The target is an orphan protein from an unclassified Marinomonas, or possibly one domain of it.

Target sequence: MFSLGCAYRHAKTVFILPTPPKGEYLVDPNGHLNQPCVADIIAQDGNHWRKILTIMAKLTAGKMDWREYRDTRLIQESECVLFQMPEYLDQDKRYYVCGGQMQSLVKETRDFIQLDEKGLIKVDQNLIFCPYPDYRQFPNKLIDLNLAYLNQVLENK

Starting binder: MSKLSKKLRRKIRLIAFRRLAKAVKKKVRKIIKERKISGGKAKRILEQLDKNFEIIFKQALEDDMSFKEVYASLKSEGKELLSQ

Here is the predicted structure of the unmutated complex.
């Protein structure tokens, strides 16, 4: 199973997308040492991947500025991208299944909570269904709803 | 920065964004002519391009994108619509 970013076993956040970047950055779980920097991916794969990486950073930066997080931290230690559904979900990881194509691969019955009126962002424990990371499909307004939910869960008393 | 200064900055940036988009649109029109795309299809491409540019402008203001990033996004959008 190929991944982009840190090795899947080390990731705390996993993004599941249908199509990998064209450059040679993918990491075999068993042995690749190549950890691509975001700047190289943007330089080689262009604006399409810049948008994906930007949205990933906004979802994962926490209190850090998202541009600083994207350029210095994203996919280095805590995040990876998979291009297929893992056979089993690790309860210690958070999964973003992006877009209808990848979401259709989740066969298990789920008890989703909708975060928005149209059901574009849905959550069941550590599994999040969200739009494909594109500005038209995943605008900042929806990102903010996801972040508000995560902050509420983490601040739970 | 004061609320008025932020409003003025956004206005100035939008003017600049529209000038960048005009330059990209000029390139798109040149390619439409070179490929002899029909007048009806050309009109639809240019109208959709304008709609998509407005989405990019909004995102650019929200994310405080550099003019270099905005221009790259506008060019990428033009390329995508011409490939459809």

All structures and binding effects here are computational predictions, with no experimental measurements behind them.

## Variant 1: D63S

D63S sharply reduces predicted binding. In the template, meaning the best design so far, D63 on binder helix 2 forms a salt bridge with target K58, packs against W66, and hydrogen-bonds to N140 and, through its backbone, R67. The variant cannot be placed reliably, probably because serine has neither the charge nor the reach to hold this network together.

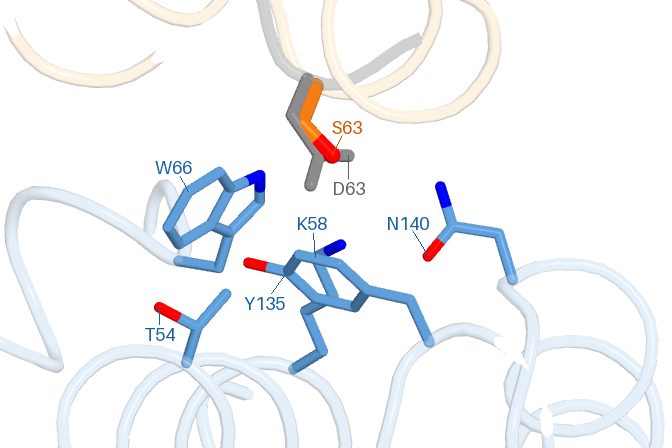
D63S laid onto the template's pose, with the old side chain gray, the new one orange, and target T54, K58, W66, Y135 and N140 blue. Here and below, any dashes link polar atoms that lie close in one sampled model; the text counts only contacts that most of the models share.

## Variant 2: N52H

With N52H, predicted binding is essentially unchanged. Asparagine and histidine alike only graze target R136 from helix 2, so there seems little to gain or lose. The template stays.

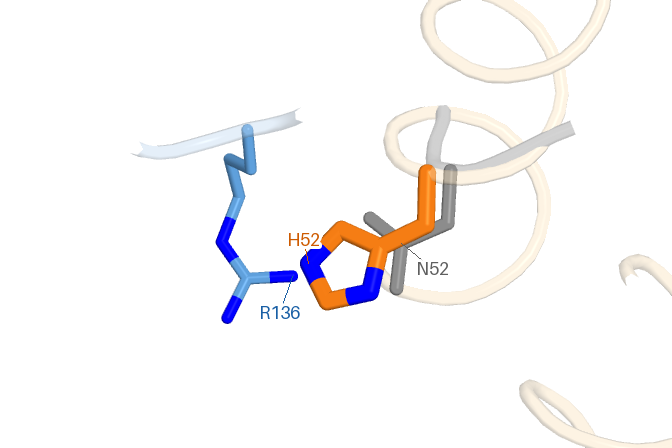
N52H beside target R136.

## Variant 3: I55N

The I55N variant underperforms badly in silico. Binder I55, on helix 2, packs against target R136, whose long side chain offers a partly nonpolar surface. Polar asparagine is presumably a poor partner for that surface, and no convincing binding mode emerges.

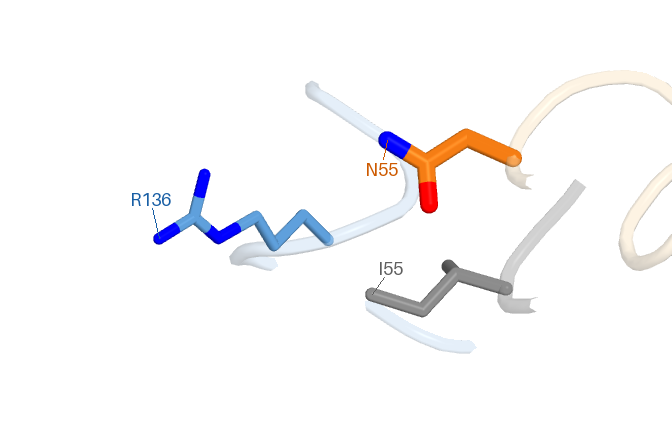
I55N with target R136.

## Variant 4: Q59R+E77Q

Predicted binding is greatly reduced by Q59R+E77Q. In the template, Q59 on helix 2 rests against target Y135 and hydrogen-bonds to N140, while E77 on helix 3 forms a salt bridge with R136. Adding a positive charge and removing a negative one could both hurt against this basic surface, but the variant's pose is too uncertain to apportion blame.

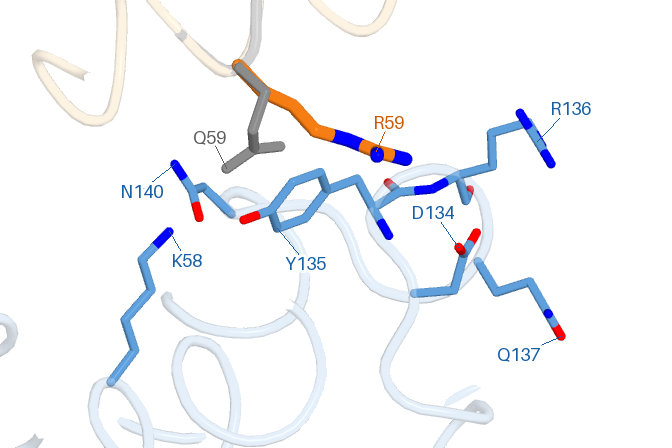
Q59R laid onto the template's pose, among target K58, D134, Y135, R136, Q137 and N140.

## Variant 5: E62D+E69R

E62D+E69R falls far behind the template in silico. Binder E62 hydrogen-bonds from helix 2 to target N140, and E69 on helix 3 pairs with R67. Aspartate may be too short for the first contact, and arginine would turn the second into a repulsion. Either could account for the lack of a dependable pose.

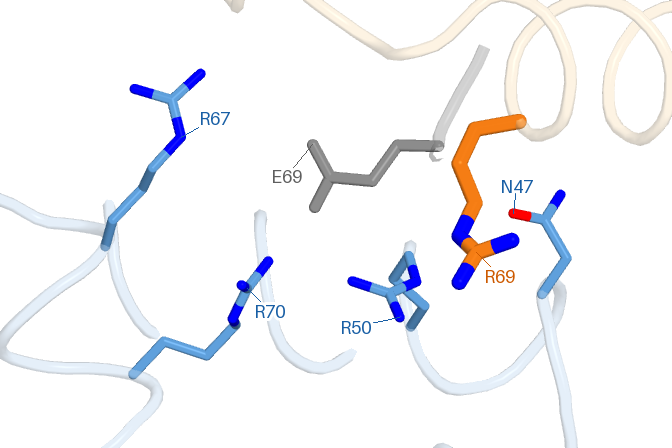
E69R near target N47, R50, R67 and R70.

## Variant 6: Q59K

Q59K alone reduces predicted binding steeply. Where glutamine meets target Y135 and N140, lysine yields no trustworthy arrangement. A positive charge close to target K58 is a plausible liability.

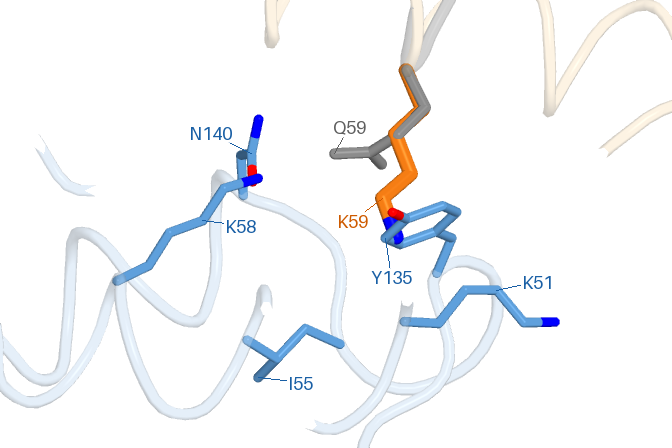
Q59K laid onto the template's pose, with target K51, I55, K58, Y135 and N140.

## Variant 7: E62R+E69D

For E62R+E69D, predicted binding is much reduced. Arginine replaces the binder's hydrogen-bond acceptor at target N140 with a bulky cation, while aspartate keeps the negative charge facing R67 but shortens its reach. The complex is poorly defined, and the two effects cannot be separated.

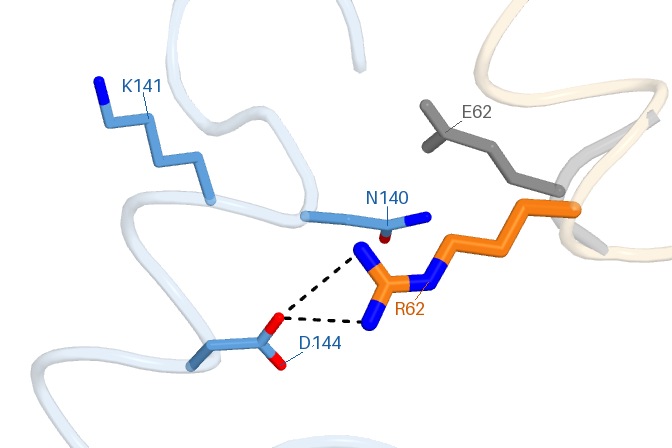
E62R near target N140, K141 and D144.

## Variant 8: S73Y

S73Y improves predicted binding. The serine on helix 3 hydrogen-bonds to target N47 and R50, whereas tyrosine packs against N47, R50, K51 and Y135 and hydrogen-bonds to Y135. Binder I55 and M65 also settle against Y135, and the backbone of A72 bonds to N47.

The ring appears to fill space that serine leaves open, lying along the nonpolar stems of the target's basic side chains and bridging to the loop carrying Y135. This variant becomes the template.

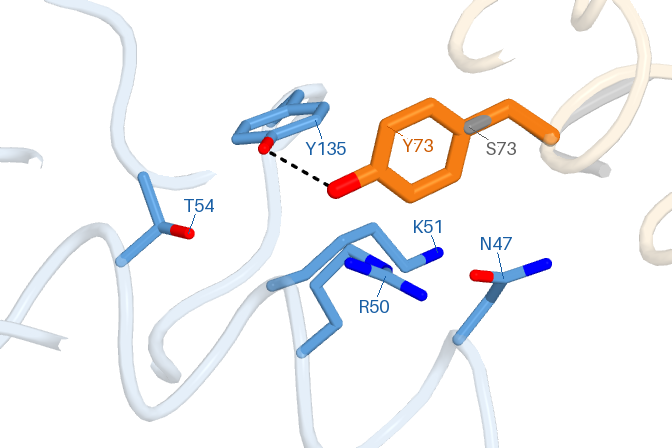
S73Y among target N47, R50, K51, T54 and Y135.

## Variant 9: S76Y+E80A

The pair S76Y+E80A underperforms the new template in silico. On helix 3, Y76 packs against target N47 just as serine does, and neither glutamate nor alanine at 80 holds a lasting contact. The losses lie elsewhere: binder I55 leaves target Y135, and E77 gives up a salt bridge it makes with K51 in this template. The binder may have shifted, though which mutation is responsible is unclear.

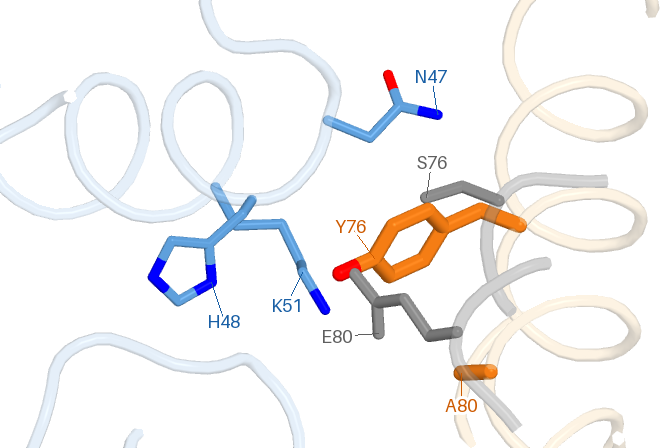
S76Y+E80A with target N47, H48 and K51.

## Variant 10: I55S+Q59R

Predicted binding is reduced with I55S+Q59R. Binder I55 packs on both Y135 and R136 of the target, but serine merely brushes R136. R59 keeps glutamine's contacts with target Y135 and N140 and adds hydrogen bonds to the backbone of Y135 and F138, while bringing its charge close to K58. Binder E69 gains a salt bridge with target R50, and E77 loses its bridge to K51. Lost packing and charge repulsion together may outweigh the new bonds.

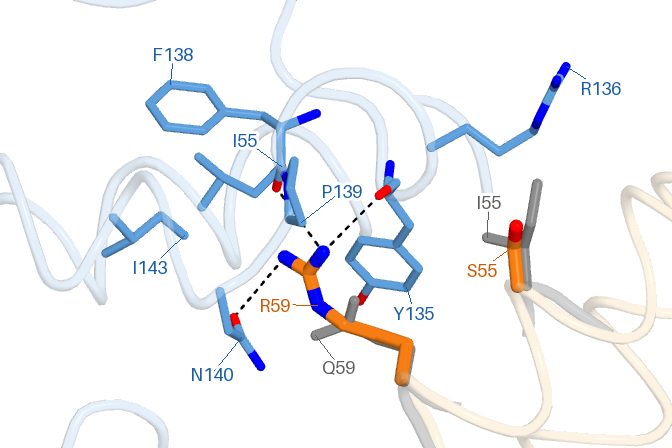
Binder I55S+Q59R with the target's own I55, Y135, R136, F138, P139, N140 and I143.

## Variant 11: D63E

D63E brings a large reduction in predicted binding. Glutamate preserves the charge, yet no reliable pose is found. Taken with D63S, this suggests that the network with target K58, W66, R67 and N140 needs a carboxylate at just the length aspartate provides.

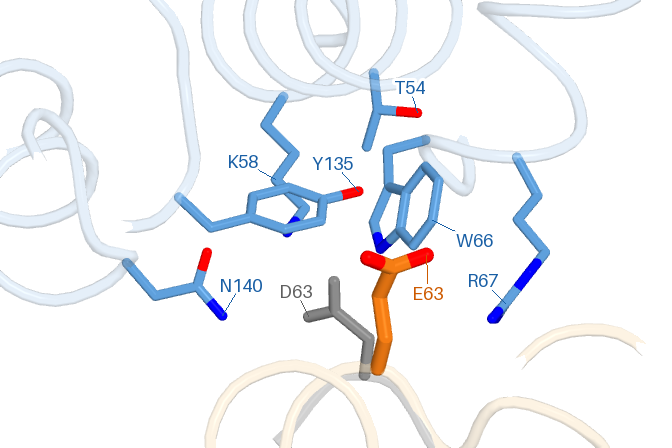
D63E laid onto the template's pose, with target T54, K58, W66, R67, Y135 and N140.

## Variant 12: E62W

In silico, E62W underperforms by a wide margin. Tryptophan packs against target N140 in place of glutamate's hydrogen bond, and neighboring binder D63 loses its own bond to N140. Binder M65 leaves target Y135, and A72 releases N47, which bonds instead to binder Y73, E77 and E80. Those new bonds apparently cannot make up for the disrupted polar contacts at N140.

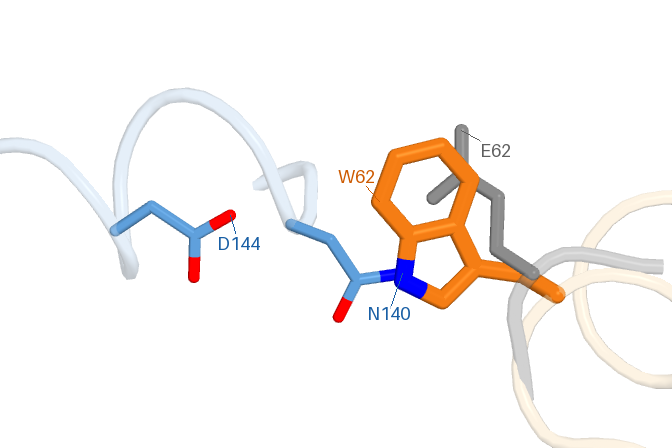
E62W beside target N140 and D144.

## Variant 13: E69Y+S76Q

E69Y+S76Q leaves predicted binding severely reduced. In this template, binder E69 only skims target R67 and S76 rests against N47. Such light contacts do not readily explain why the variant has no credible pose, although added bulk on helix 3 or the lost negative charge could contribute.

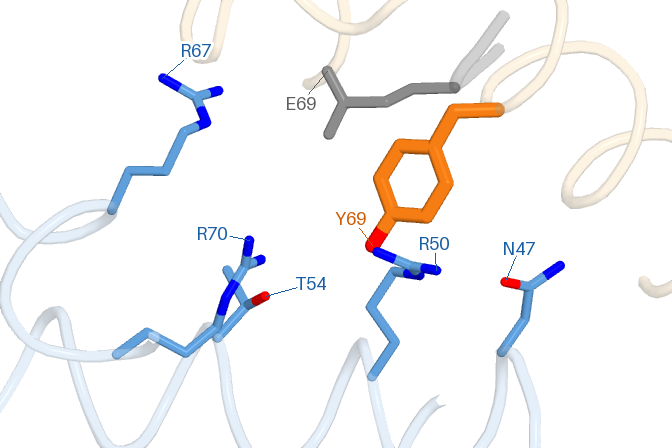
E69Y among target N47, R50, T54, R67 and R70.

## Variant 14: M65A

M65A reduces predicted binding. Methionine reaches from the binder loop between helices 2 and 3 to pack on target Y135, while alanine makes only glancing contact with R67. Binder I55 also slips off Y135, and E77 loses its salt bridge with target K51, suggesting that methionine helps seat the surrounding interface.

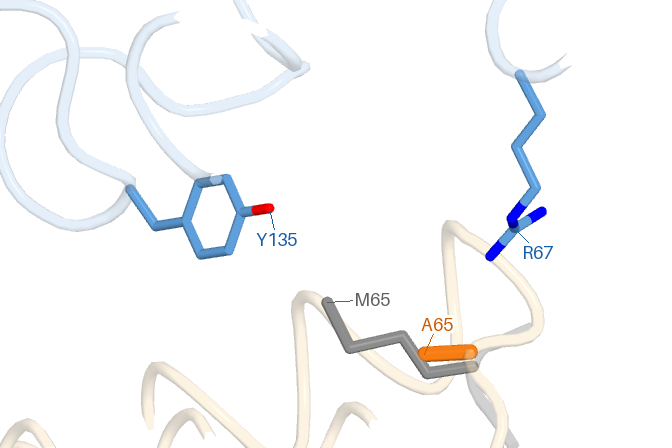
M65A with target R67 and Y135.

## Variant 15: D63S+A72Y

Combining D63S+A72Y gives heavily reduced predicted binding and no well-defined complex. Serine again removes the carboxylate that pairs with target K58, a very costly change in the starting design. Binder A72, on helix 3, bonds to target N47 through its backbone. Tyrosine there offers no rescue, and its own effect is unknown.

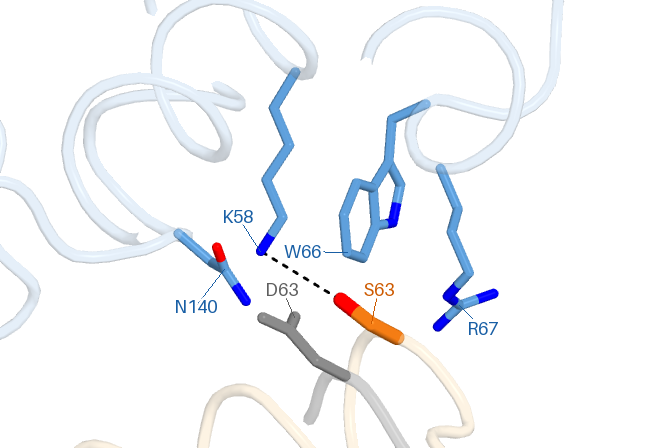
D63S with target K58, W66, R67 and N140.

## Variant 16: Q59Y

The Q59Y variant underperforms in silico. Tyrosine still packs on target Y135 but lacks glutamine's hydrogen bond to N140. Binder Y73 also loses its hydrogen bond to Y135, and E77 its salt bridge with K51. The large, rigid ring may fit awkwardly enough to disturb helix 3.

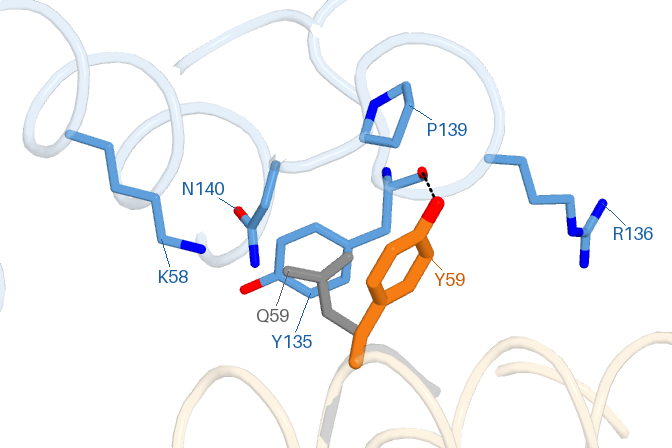
Q59Y among target K58, Y135, R136, P139 and N140.

## Variant 17: R18K+Q59L

R18K+Q59L strongly outperforms the template in silico. Position 18, on helix 1, has no persistent target contact with either side chain. L59 packs on target Y135 without a hydrogen bond to N140. Binder I56 now packs on Y135 too, and E77 hydrogen-bonds to Y135 and forms a salt bridge with R136. In exchange, binder M65 leaves Y135, Y73 loses its hydrogen bond there, and A72 lets go of target N47.

A compact hydrophobic side chain probably suits the surface of Y135, and the bond from position 59 to N140 looks dispensable. Leucine is the likelier cause because it sits at the interface, but neither mutation is tested alone. Both are kept.

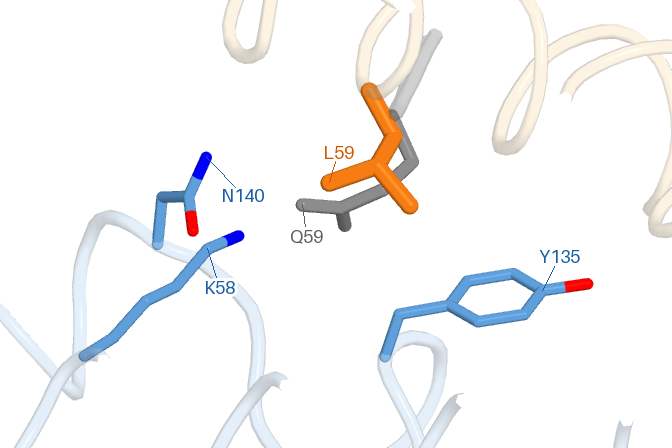
Q59L with target K58, Y135 and N140.

## The resulting design

The best design overall carries R18K+Q59L+S73Y. It has a confidently modelled interface and far outperforms the starting binder in silico.

Final binder: MSKLSKKLRRKIRLIAFKRLAKAVKKKVRKIIKERKISGGKAKRILEQLDKNFEIIFKLALEDDMSFKEVYAYLKSEGKELLSQ

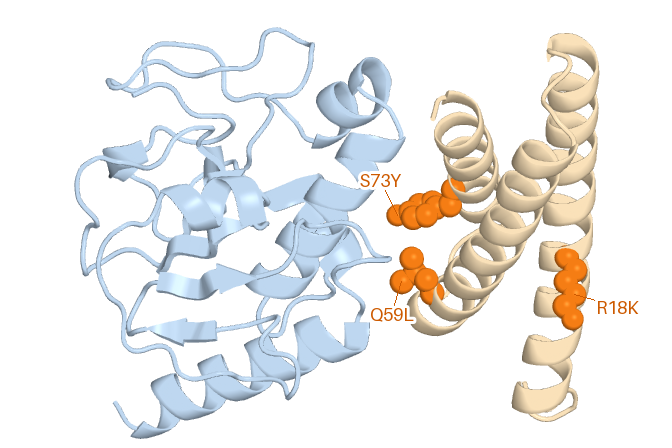
The final complex, with the target pale blue, the binder pale orange, and side chains that differ from the start as orange spheres.

## What the target wants

The predictions favor close packing around target Y135, supplied by aliphatic side chains at binder positions 55, 56 and 59 and by tyrosine at 73, which also covers target N47, R50 and K51. Methionine is preferred to alanine at binder position 65, although its contact with Y135 is absent from the final model.

Around that patch, they favor acidic side chains of the proper length. Binder D63, facing target K58, W66, R67 and N140, tolerates neither serine nor glutamate, and E62 is best left to hydrogen-bond with N140. Binder E69 pairs with target R67, and E77 and E80 with R136, though these three are only ever changed alongside another mutation.

The predictions argue against small polar residues at binder position 55, positive charge or tyrosine at 59, and tryptophan at 62. Extra bulk at 76 shows no benefit in the combinations tried, while peripheral position 52 accepts histidine with little effect.